User: The target is a bacterial GNAT family N-acetyltransferase.

Target sequence: MIEVTQNNRETKGEFSANFDGRPAGLMTYSWAGDDKIIIDHTEVEPAYNGKGVGKAMVYKAVEFARENNLKIIPLCPFAKATFQKNEDIRDVL

Starting nanobody, numbered sequentially rather than by an antibody scheme: DVQLQASGGGSVQAGGSLRLSCVASQNIFENSPSGWYRQVPGSQRERVALILGDYIEYAGSVEGRFTISRDNAKNSIYLQMNNLKPEDSAVYYCRADSDRTYWGQGTQVTVSS

Backbone model:
């Protein structure tokens, strides 16, 4: 079970993923003004590769953007690839 | 605490060029979203350029005419403004977003017809 939590701060934030209660991933972002966030880093613990941890964090960021009328700049390679593979989340680009 | 100092504003005829500089008191531009904003009296500040790492974005109104750059050795970002128009007249501010938002002091750019 993948649980994703968010820590949003004044100019930066992060999404943290647990897999079955254990730390599995981290995705950091920076605010660009008050209307955009830039996803600048994504990492997944190697033991949890291929289990959807990174995708879960990107989808949580999409949920956050939709709820707050934000746009996402997917700067890191993993985030870029996720948006390229999944048309259903491109509304926040 | 980080201090940003902007300079390079002035008066120029339409079609002219200016280069703005923003110097930080410490290494802040390398890993923090940074950019240039401008404000006309009575309006909100608008972002004209953003830089983070290799990512650069411009406002549509300045794209092709303005160029943002960063020199990490000098703790500086720059805005090269070419083919200036009267509507570019504004107070220009640099900004960086690290542990918190830092703004430079404004530098006036005035473009005459």
């Amino acid at each position: 079970m993948i649980e994703v939590t968010q820590n949003n701060r004044e100019t930066k934030g992060e999404f943290s993923a647990n897999f079955d209660g254990r730390p599995a991933g981290l995705m950091t972002y920076s605010w660009a003004g008050d209307d955009k966030i830039i996803i600048d880093h994504t990492e997944v613990e190697p033991a949890y590769n291929g289990k959807g941890v990174g995708k879960a964090m990107v989808y949580k960021a999409v949920e956050f953007a939709r709820e707050n009328n934000l746009k996402i700049i997917p700067l890191c390679p993993f985030a870029k690839a996720t948006f390229q593979k999944n048309e259903d989340i491109r509304d926040v680009l | 605490d980080v201090q940003l100092q902007a300079s390079g504003g002035g008066s120029v005829q339409a079609g002219g060029s200016l280069r703005l500089s923003c110097v930080a008191s410490q290494n802040i531009f390398e890993n923090s979203p940074s950019g240039w904003y401008r404000q006309v009296p009575g309006s909100q500040r608008e972002r004209v350029a953003l830089i983070l790492g290799d990512y650069i974005e411009y406002a549509g109104s300045v794209e092709g005419r303005f160029t943002i750059s960063r020199d990490n050795a000098k703790n500086s970002i720059y805005l090269q403004m070419n083919n200036l128009k009267p509507e570019d007249s504004a107070v220009y501010y640099c900004r960086a977003d690290s542990d918190r938002t830092y703004w430079g002091q404004g530098t006036q750019v005035t473009v005459s017809s």

Advisor: All structures and binding outcomes here are computed, and none is measured.

User: Is binding to the target lower or higher after P33L in the binder?

Advisor: Higher, by prediction. In CDR1, P33 rests against the target's S30, whereas leucine reaches the target's A32 and I38. The binder's Y55 also gains contact with I38, and its N31 forms a backbone hydrogen bond to the target's K12, although its framework residue R47 loses a hydrogen bond to the A32 backbone. A longer nonpolar side chain probably suits this hydrophobic patch. P33L enters the baseline, the best design so far.

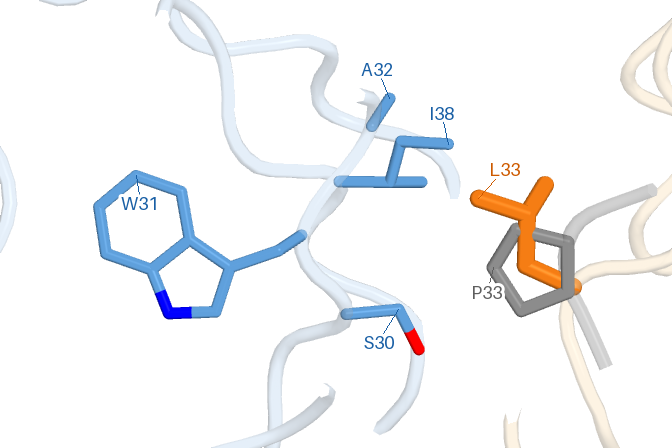
P33L near the target's S30, W31, A32 and I38, with the old side chain gray, the new one orange and target residues blue. In every panel, a dashed line is a polar contact in that particular model; the text goes by what most predictions agree on, which may be fewer bonds.

User: Can Y55N be regarded as beneficial for engaging the target?

Advisor: No, it is predicted to be very detrimental. Y55 in CDR2 lies across the target's I38, I73 and L75, and with asparagine the binder has no reliable placement. A small polar amide is probably a poor substitute for a broad ring on these nonpolar side chains. Y55 stays.

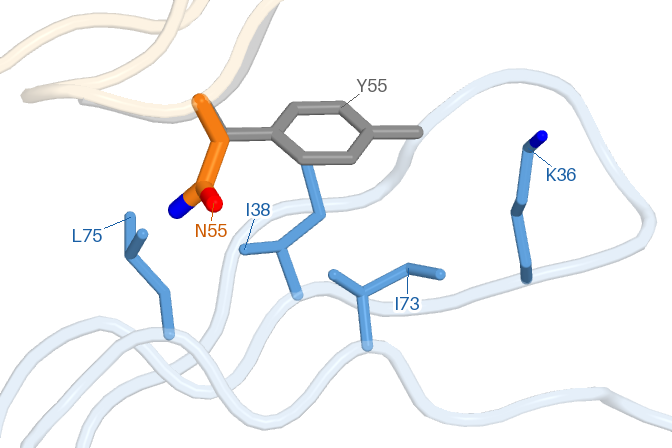
Y55N laid onto the baseline pose, with the target's K36, I38, I73 and L75.

User: Does R100S make the binder bind better?

Advisor: No, it is modelled to bind worse. Arginine and serine at this CDR3 position both only graze the target's T11, so the contacts do not explain the drop. The baseline keeps R100.

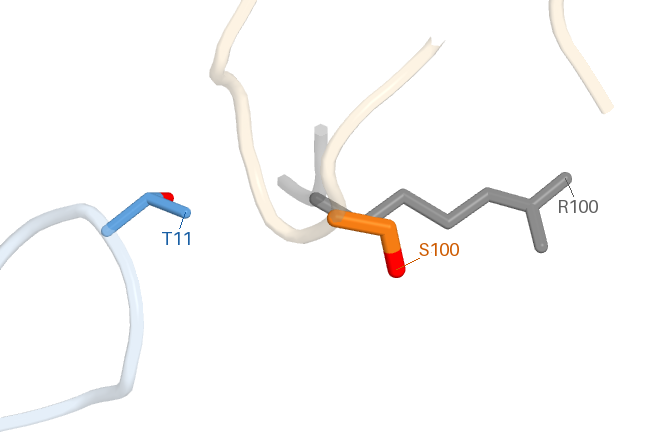
R100S beside the target's T11.

User: Hypothetically, would L52F make binding worse or better?

Advisor: Much worse, in the prediction. L52 in CDR2 nestles against the target's I38, D40 and L75. Phenylalanine keeps D40 and L75 but loses I38. The binder's N31 and S98 also lose their backbone hydrogen bonds to the target's K12 and T11, respectively. The ring may be too bulky for this spot, nudging the other loops out of position. Leucine is retained.

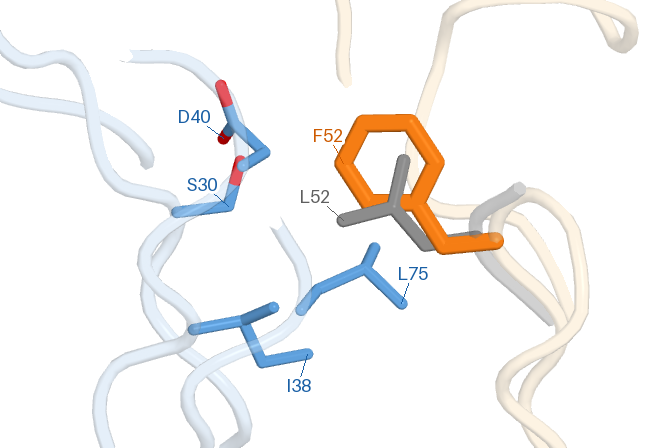
L52F among the target's S30, I38, D40 and L75.

User: Should I expect L52D to leave binding intact, or change it?

Advisor: Expect a large change for the worse. The contacts of leucine with the target's I38, D40 and L75 give way to an uncertain binding arrangement. Aspartate would put a negative charge between hydrophobic side chains and next to the acidic D40, both plausibly costly. The baseline is unchanged.

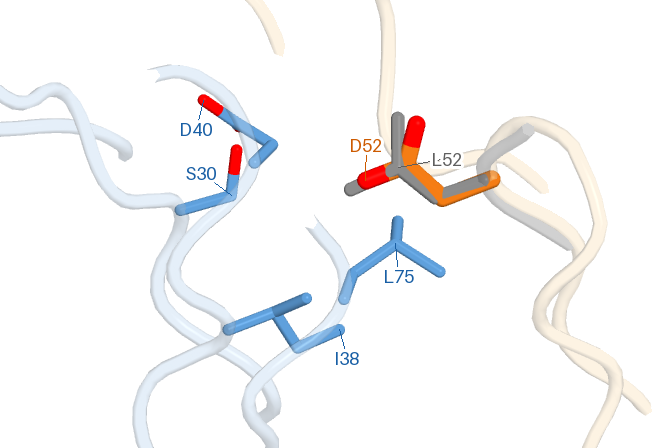
L52D superimposed on the baseline pose, with the target's S30, I38, D40 and L75.

User: Could you tell me whether E57Y improves affinity?

Advisor: No, predicted affinity drops sharply. E57 in CDR2 forms a salt bridge with the target's K36, and the tyrosine variant cannot be placed with confidence. Tyrosine has no negative charge to pair with the lysine. That pairing may be especially useful because the binder's own positive R47 is also close to K36. E57 stays.

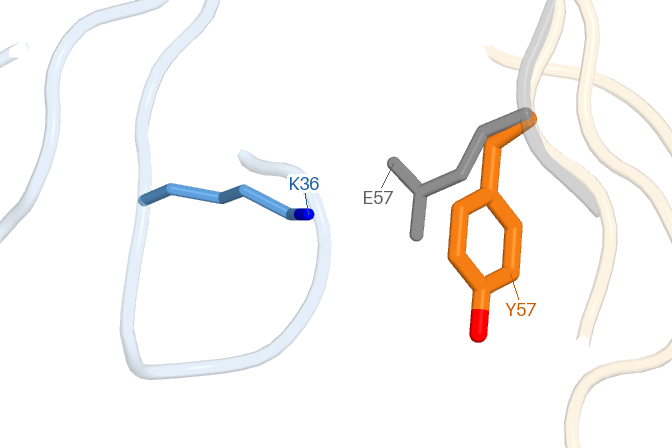
E57Y laid onto the baseline pose beside the target's K36.

User: Is binding lower or higher after L50R?

Advisor: Far lower, as computed. In the baseline, L50 of CDR2 only brushes the target's A32, yet arginine here leaves the model without a dependable complex. Losing so light a contact hardly explains that. A long, positive side chain may crowd the interface or add repulsion near the target's K36. L50 is kept.

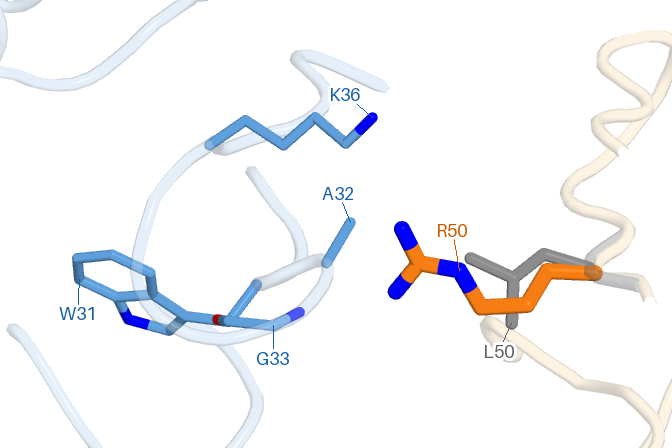
L50R overlaid on the baseline pose, with the target's W31, A32, G33 and K36.

User: Can D97N be considered beneficial?

Advisor: No, the prediction makes it strongly detrimental. D97 in CDR3 sits against the target's T11, and with asparagine no convincing binding mode emerges. The two side chains are almost the same size, which suggests that the carboxylate itself matters, although it makes no salt bridge with the target. D97 remains.

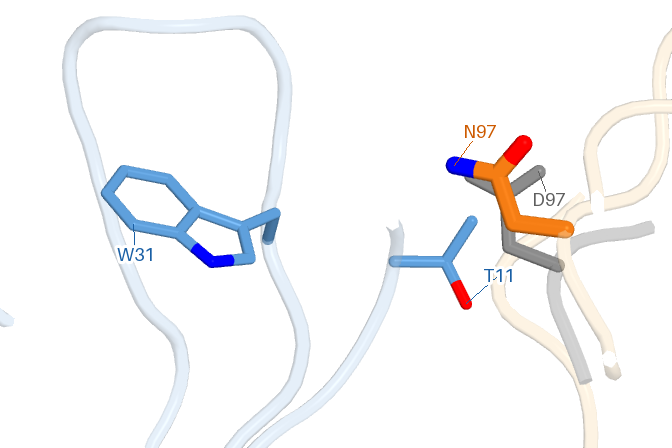
D97N near the target's T11 and W31.

User: Does L33M make it bind the target better?

Advisor: No, it is predicted to bind far worse. L33 in CDR1 touches the target's A32 and I38, while the methionine variant has no trustworthy placement. Both residues are nonpolar, so hydrophobicity alone seems insufficient. Branched leucine may fill the space better than a flexible, unbranched chain. The baseline keeps L33.

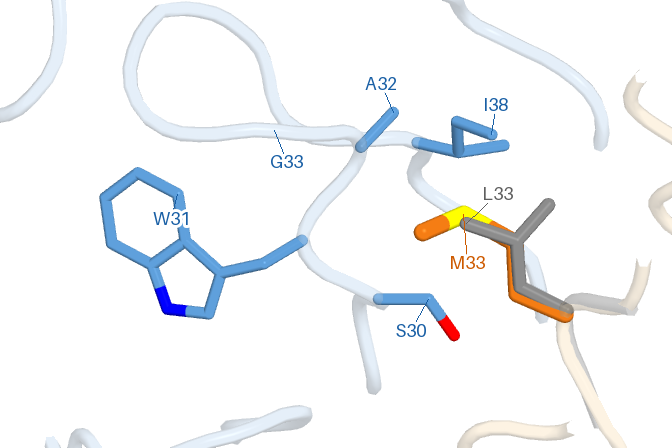
L33M laid onto the baseline pose, with the target's S30, W31, A32, G33 and I38.

User: Would D99Y make this binder worse or better?

Advisor: Much worse, according to the model. D99 in CDR3 has only a glancing contact with the target's T11. Tyrosine leans against the target's R9 instead, and the backbone hydrogen bond from the binder's N31 to the target's K12 disappears. Removing a negative charge near R9 and K12 may cost more than the ring's new contact returns. D99 stays.

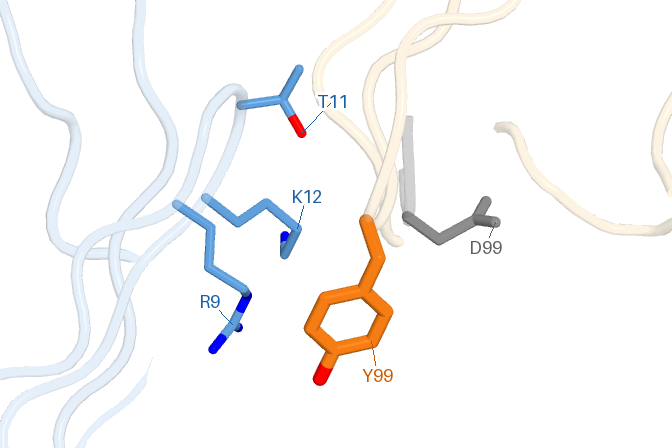
D99Y near the target's R9, T11 and K12.

User: Should I expect L52N to preserve binding or change it?

Advisor: Expect it to change greatly, for the worse. Where leucine meets the target's I38, D40 and L75, asparagine yields no credible pose. It is uncharged, so repulsion from D40 cannot be the whole story at this position. Taken with the aspartate and phenylalanine variants, this suggests a need for both nonpolar character and moderate size. L52 is kept.

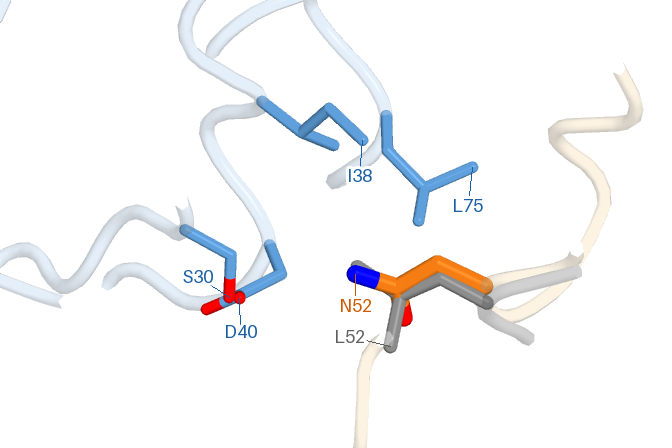
L52N among the target's S30, I38, D40 and L75.

User: Does S32H improve affinity for the target?

Advisor: Yes, predicted affinity improves. S32 in CDR1 scarcely reaches the target's K12, whereas histidine both lies against that lysine and hydrogen-bonds to it. The binder's N31 gives up its backbone hydrogen bond to K12, but the exchange appears worthwhile. A neutral histidine ring can accept a hydrogen bond while covering part of a lysine's long chain. S32H joins P33L in the baseline.

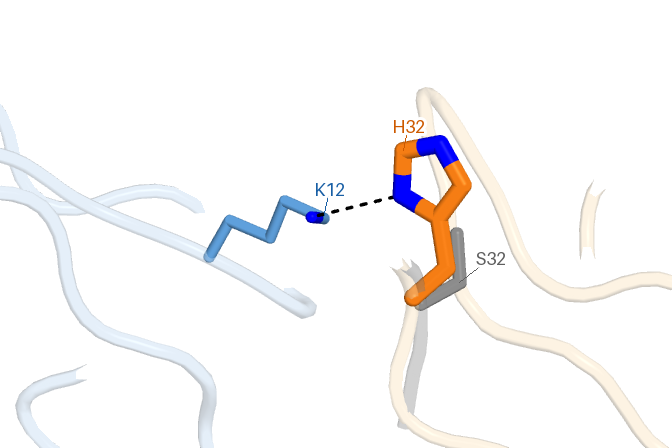
S32H beside the target's K12.

User: Is binding lower or higher with T101H?

Advisor: Predicted binding is higher. T101 in CDR3 only skims the target's T11, and histidine makes a fuller contact with it. Elsewhere, the binder's R47 regains its hydrogen bond to the backbone of the target's A32. The larger side chain probably closes a gap at T11, though the restored bond may also contribute. The baseline now carries P33L, S32H and T101H.

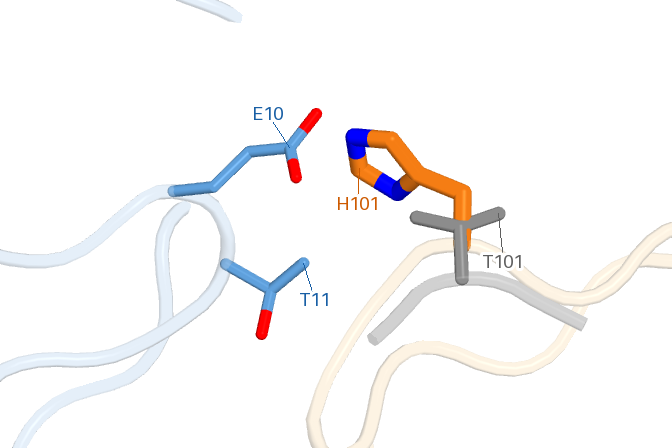
T101H near the target's E10 and T11.

User: Can E57F be regarded as beneficial?

Advisor: No, it is computed to be highly detrimental. Phenylalanine cannot form the salt bridge that E57 makes with the target's K36, and the binder's position becomes uncertain. This echoes tyrosine: with or without a hydroxyl, an aromatic ring seems unable to replace the charge pair. E57 remains.

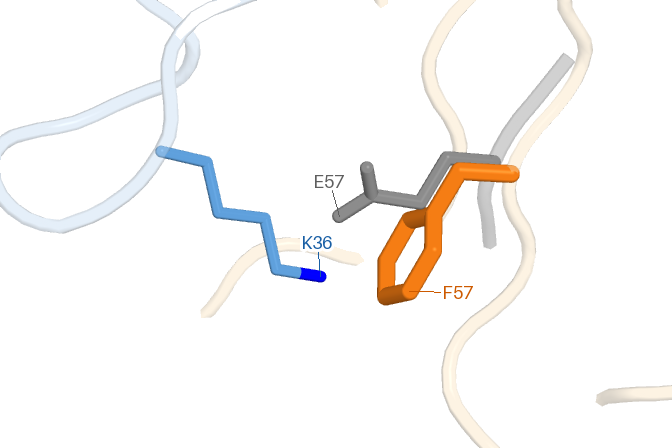
E57F beside the target's K36.

User: Does D97Q make the binder bind better?

Advisor: No, modelled binding is far worse. Glutamine keeps aspartate's contact with the target's T11 and adds hydrogen bonds to the backbone of the target's T11 and W31. The binder's L33 also recovers a contact with the target's I38 that the current baseline lacks, while its R47 loses the hydrogen bond to the target's A32. These changes do not readily explain so large a drop, and they show that added hydrogen bonds need not improve a design. As with asparagine, the missing charge may matter. D97 stays.

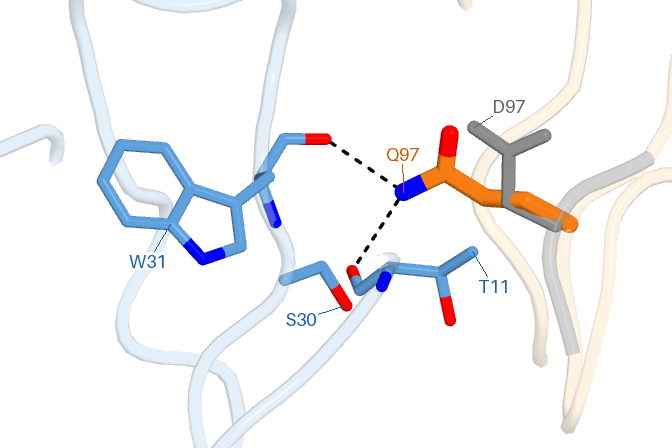
D97Q near the target's T11, S30 and W31.

User: Hypothetically, would H101D make binding worse or better?

Advisor: Far worse, by prediction. H101 in CDR3 rests on the target's T11, and the aspartate variant finds no well-defined place on the target. Like the original threonine, aspartate may be too short to cover T11, and it would also bring a negative charge near the target's E10. The baseline keeps H101.

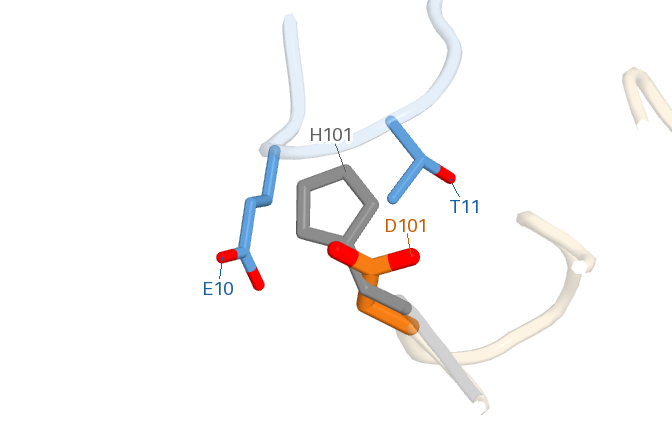
H101D superimposed on the baseline pose, with the target's E10 and T11.

User: Should I expect D97T to leave binding intact, or change it?

Advisor: Expect a steep decline. Aspartate sits against the target's T11, but with threonine the modelled complex is unreliable. Asparagine, glutamine and threonine differ in shape, yet all are neutral and all fare badly. The carboxylate may hold CDR3 in shape or suit the local charge, though the contacts establish neither. D97 is retained.

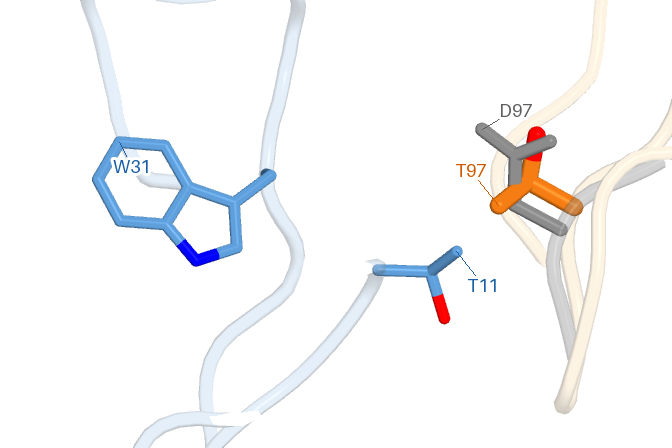
D97T near the target's T11 and W31.

User: Could you tell me whether Y55G improves affinity?

Advisor: No, computed affinity falls a long way. Glycine removes the whole side chain that covers the target's I38, I73 and L75, and no dependable pose remains. It may also loosen CDR2, but the similar result with asparagine points to the loss of the ring's broad surface. Y55 stays.

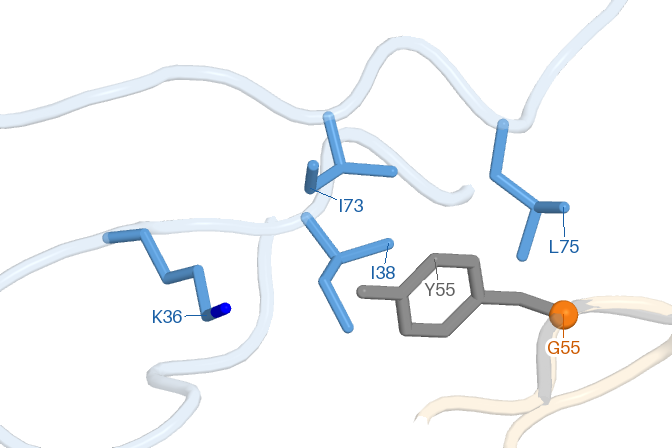
Y55G laid onto the baseline pose, with the target's K36, I38, I73 and L75.

User: Which candidate is best overall?

Advisor: The one carrying S32H, P33L and T101H. It is predicted to bind far better than the starting nanobody, and its interface is modelled with confidence.

Its sequence is: DVQLQASGGGSVQAGGSLRLSCVASQNIFENHLSGWYRQVPGSQRERVALILGDYIEYAGSVEGRFTISRDNAKNSIYLQMNNLKPEDSAVYYCRADSDRHYWGQGTQVTVSS

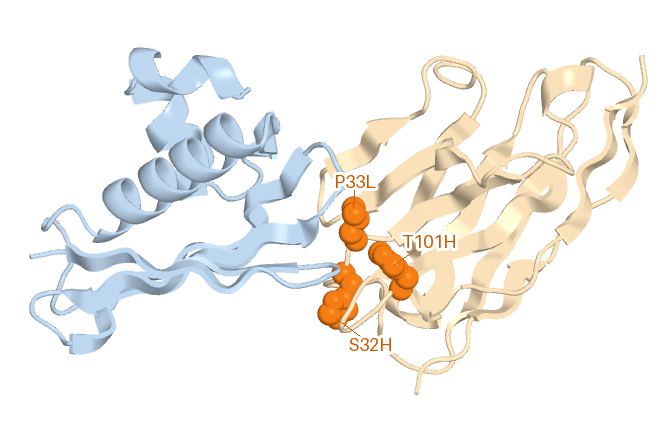
The whole final complex, with the target pale blue, the binder pale orange and the side chains that differ from the start as orange spheres.

User: What does this target want from a binder?

Advisor: The predictions favor well-fitted nonpolar side chains over the target's A32, I38, I73 and L75. On the binder, that means leucine at 33 against A32, leucine at 52 against I38, D40 and L75, and tyrosine at 55 across I38, I73 and L75. Beside this patch, they favor the binder's E57 paired with the target's K36, while its R47 hydrogen-bonds to the A32 backbone.

At the target's T11 and K12, they favor histidines where the shorter starting residues hardly reach: the binder's H32 on K12 and H101 on T11. The binder's D97 and the backbone of its S98 also hold T11. Its L50, D99 and R100 are worth keeping despite their faint contacts.

On the binder, the predictions argue against methionine at 33, arginine at 50, polar or bulky residues at 52, small ones at 55, aromatics at 57, neutral replacements at 97 and aspartate at 101.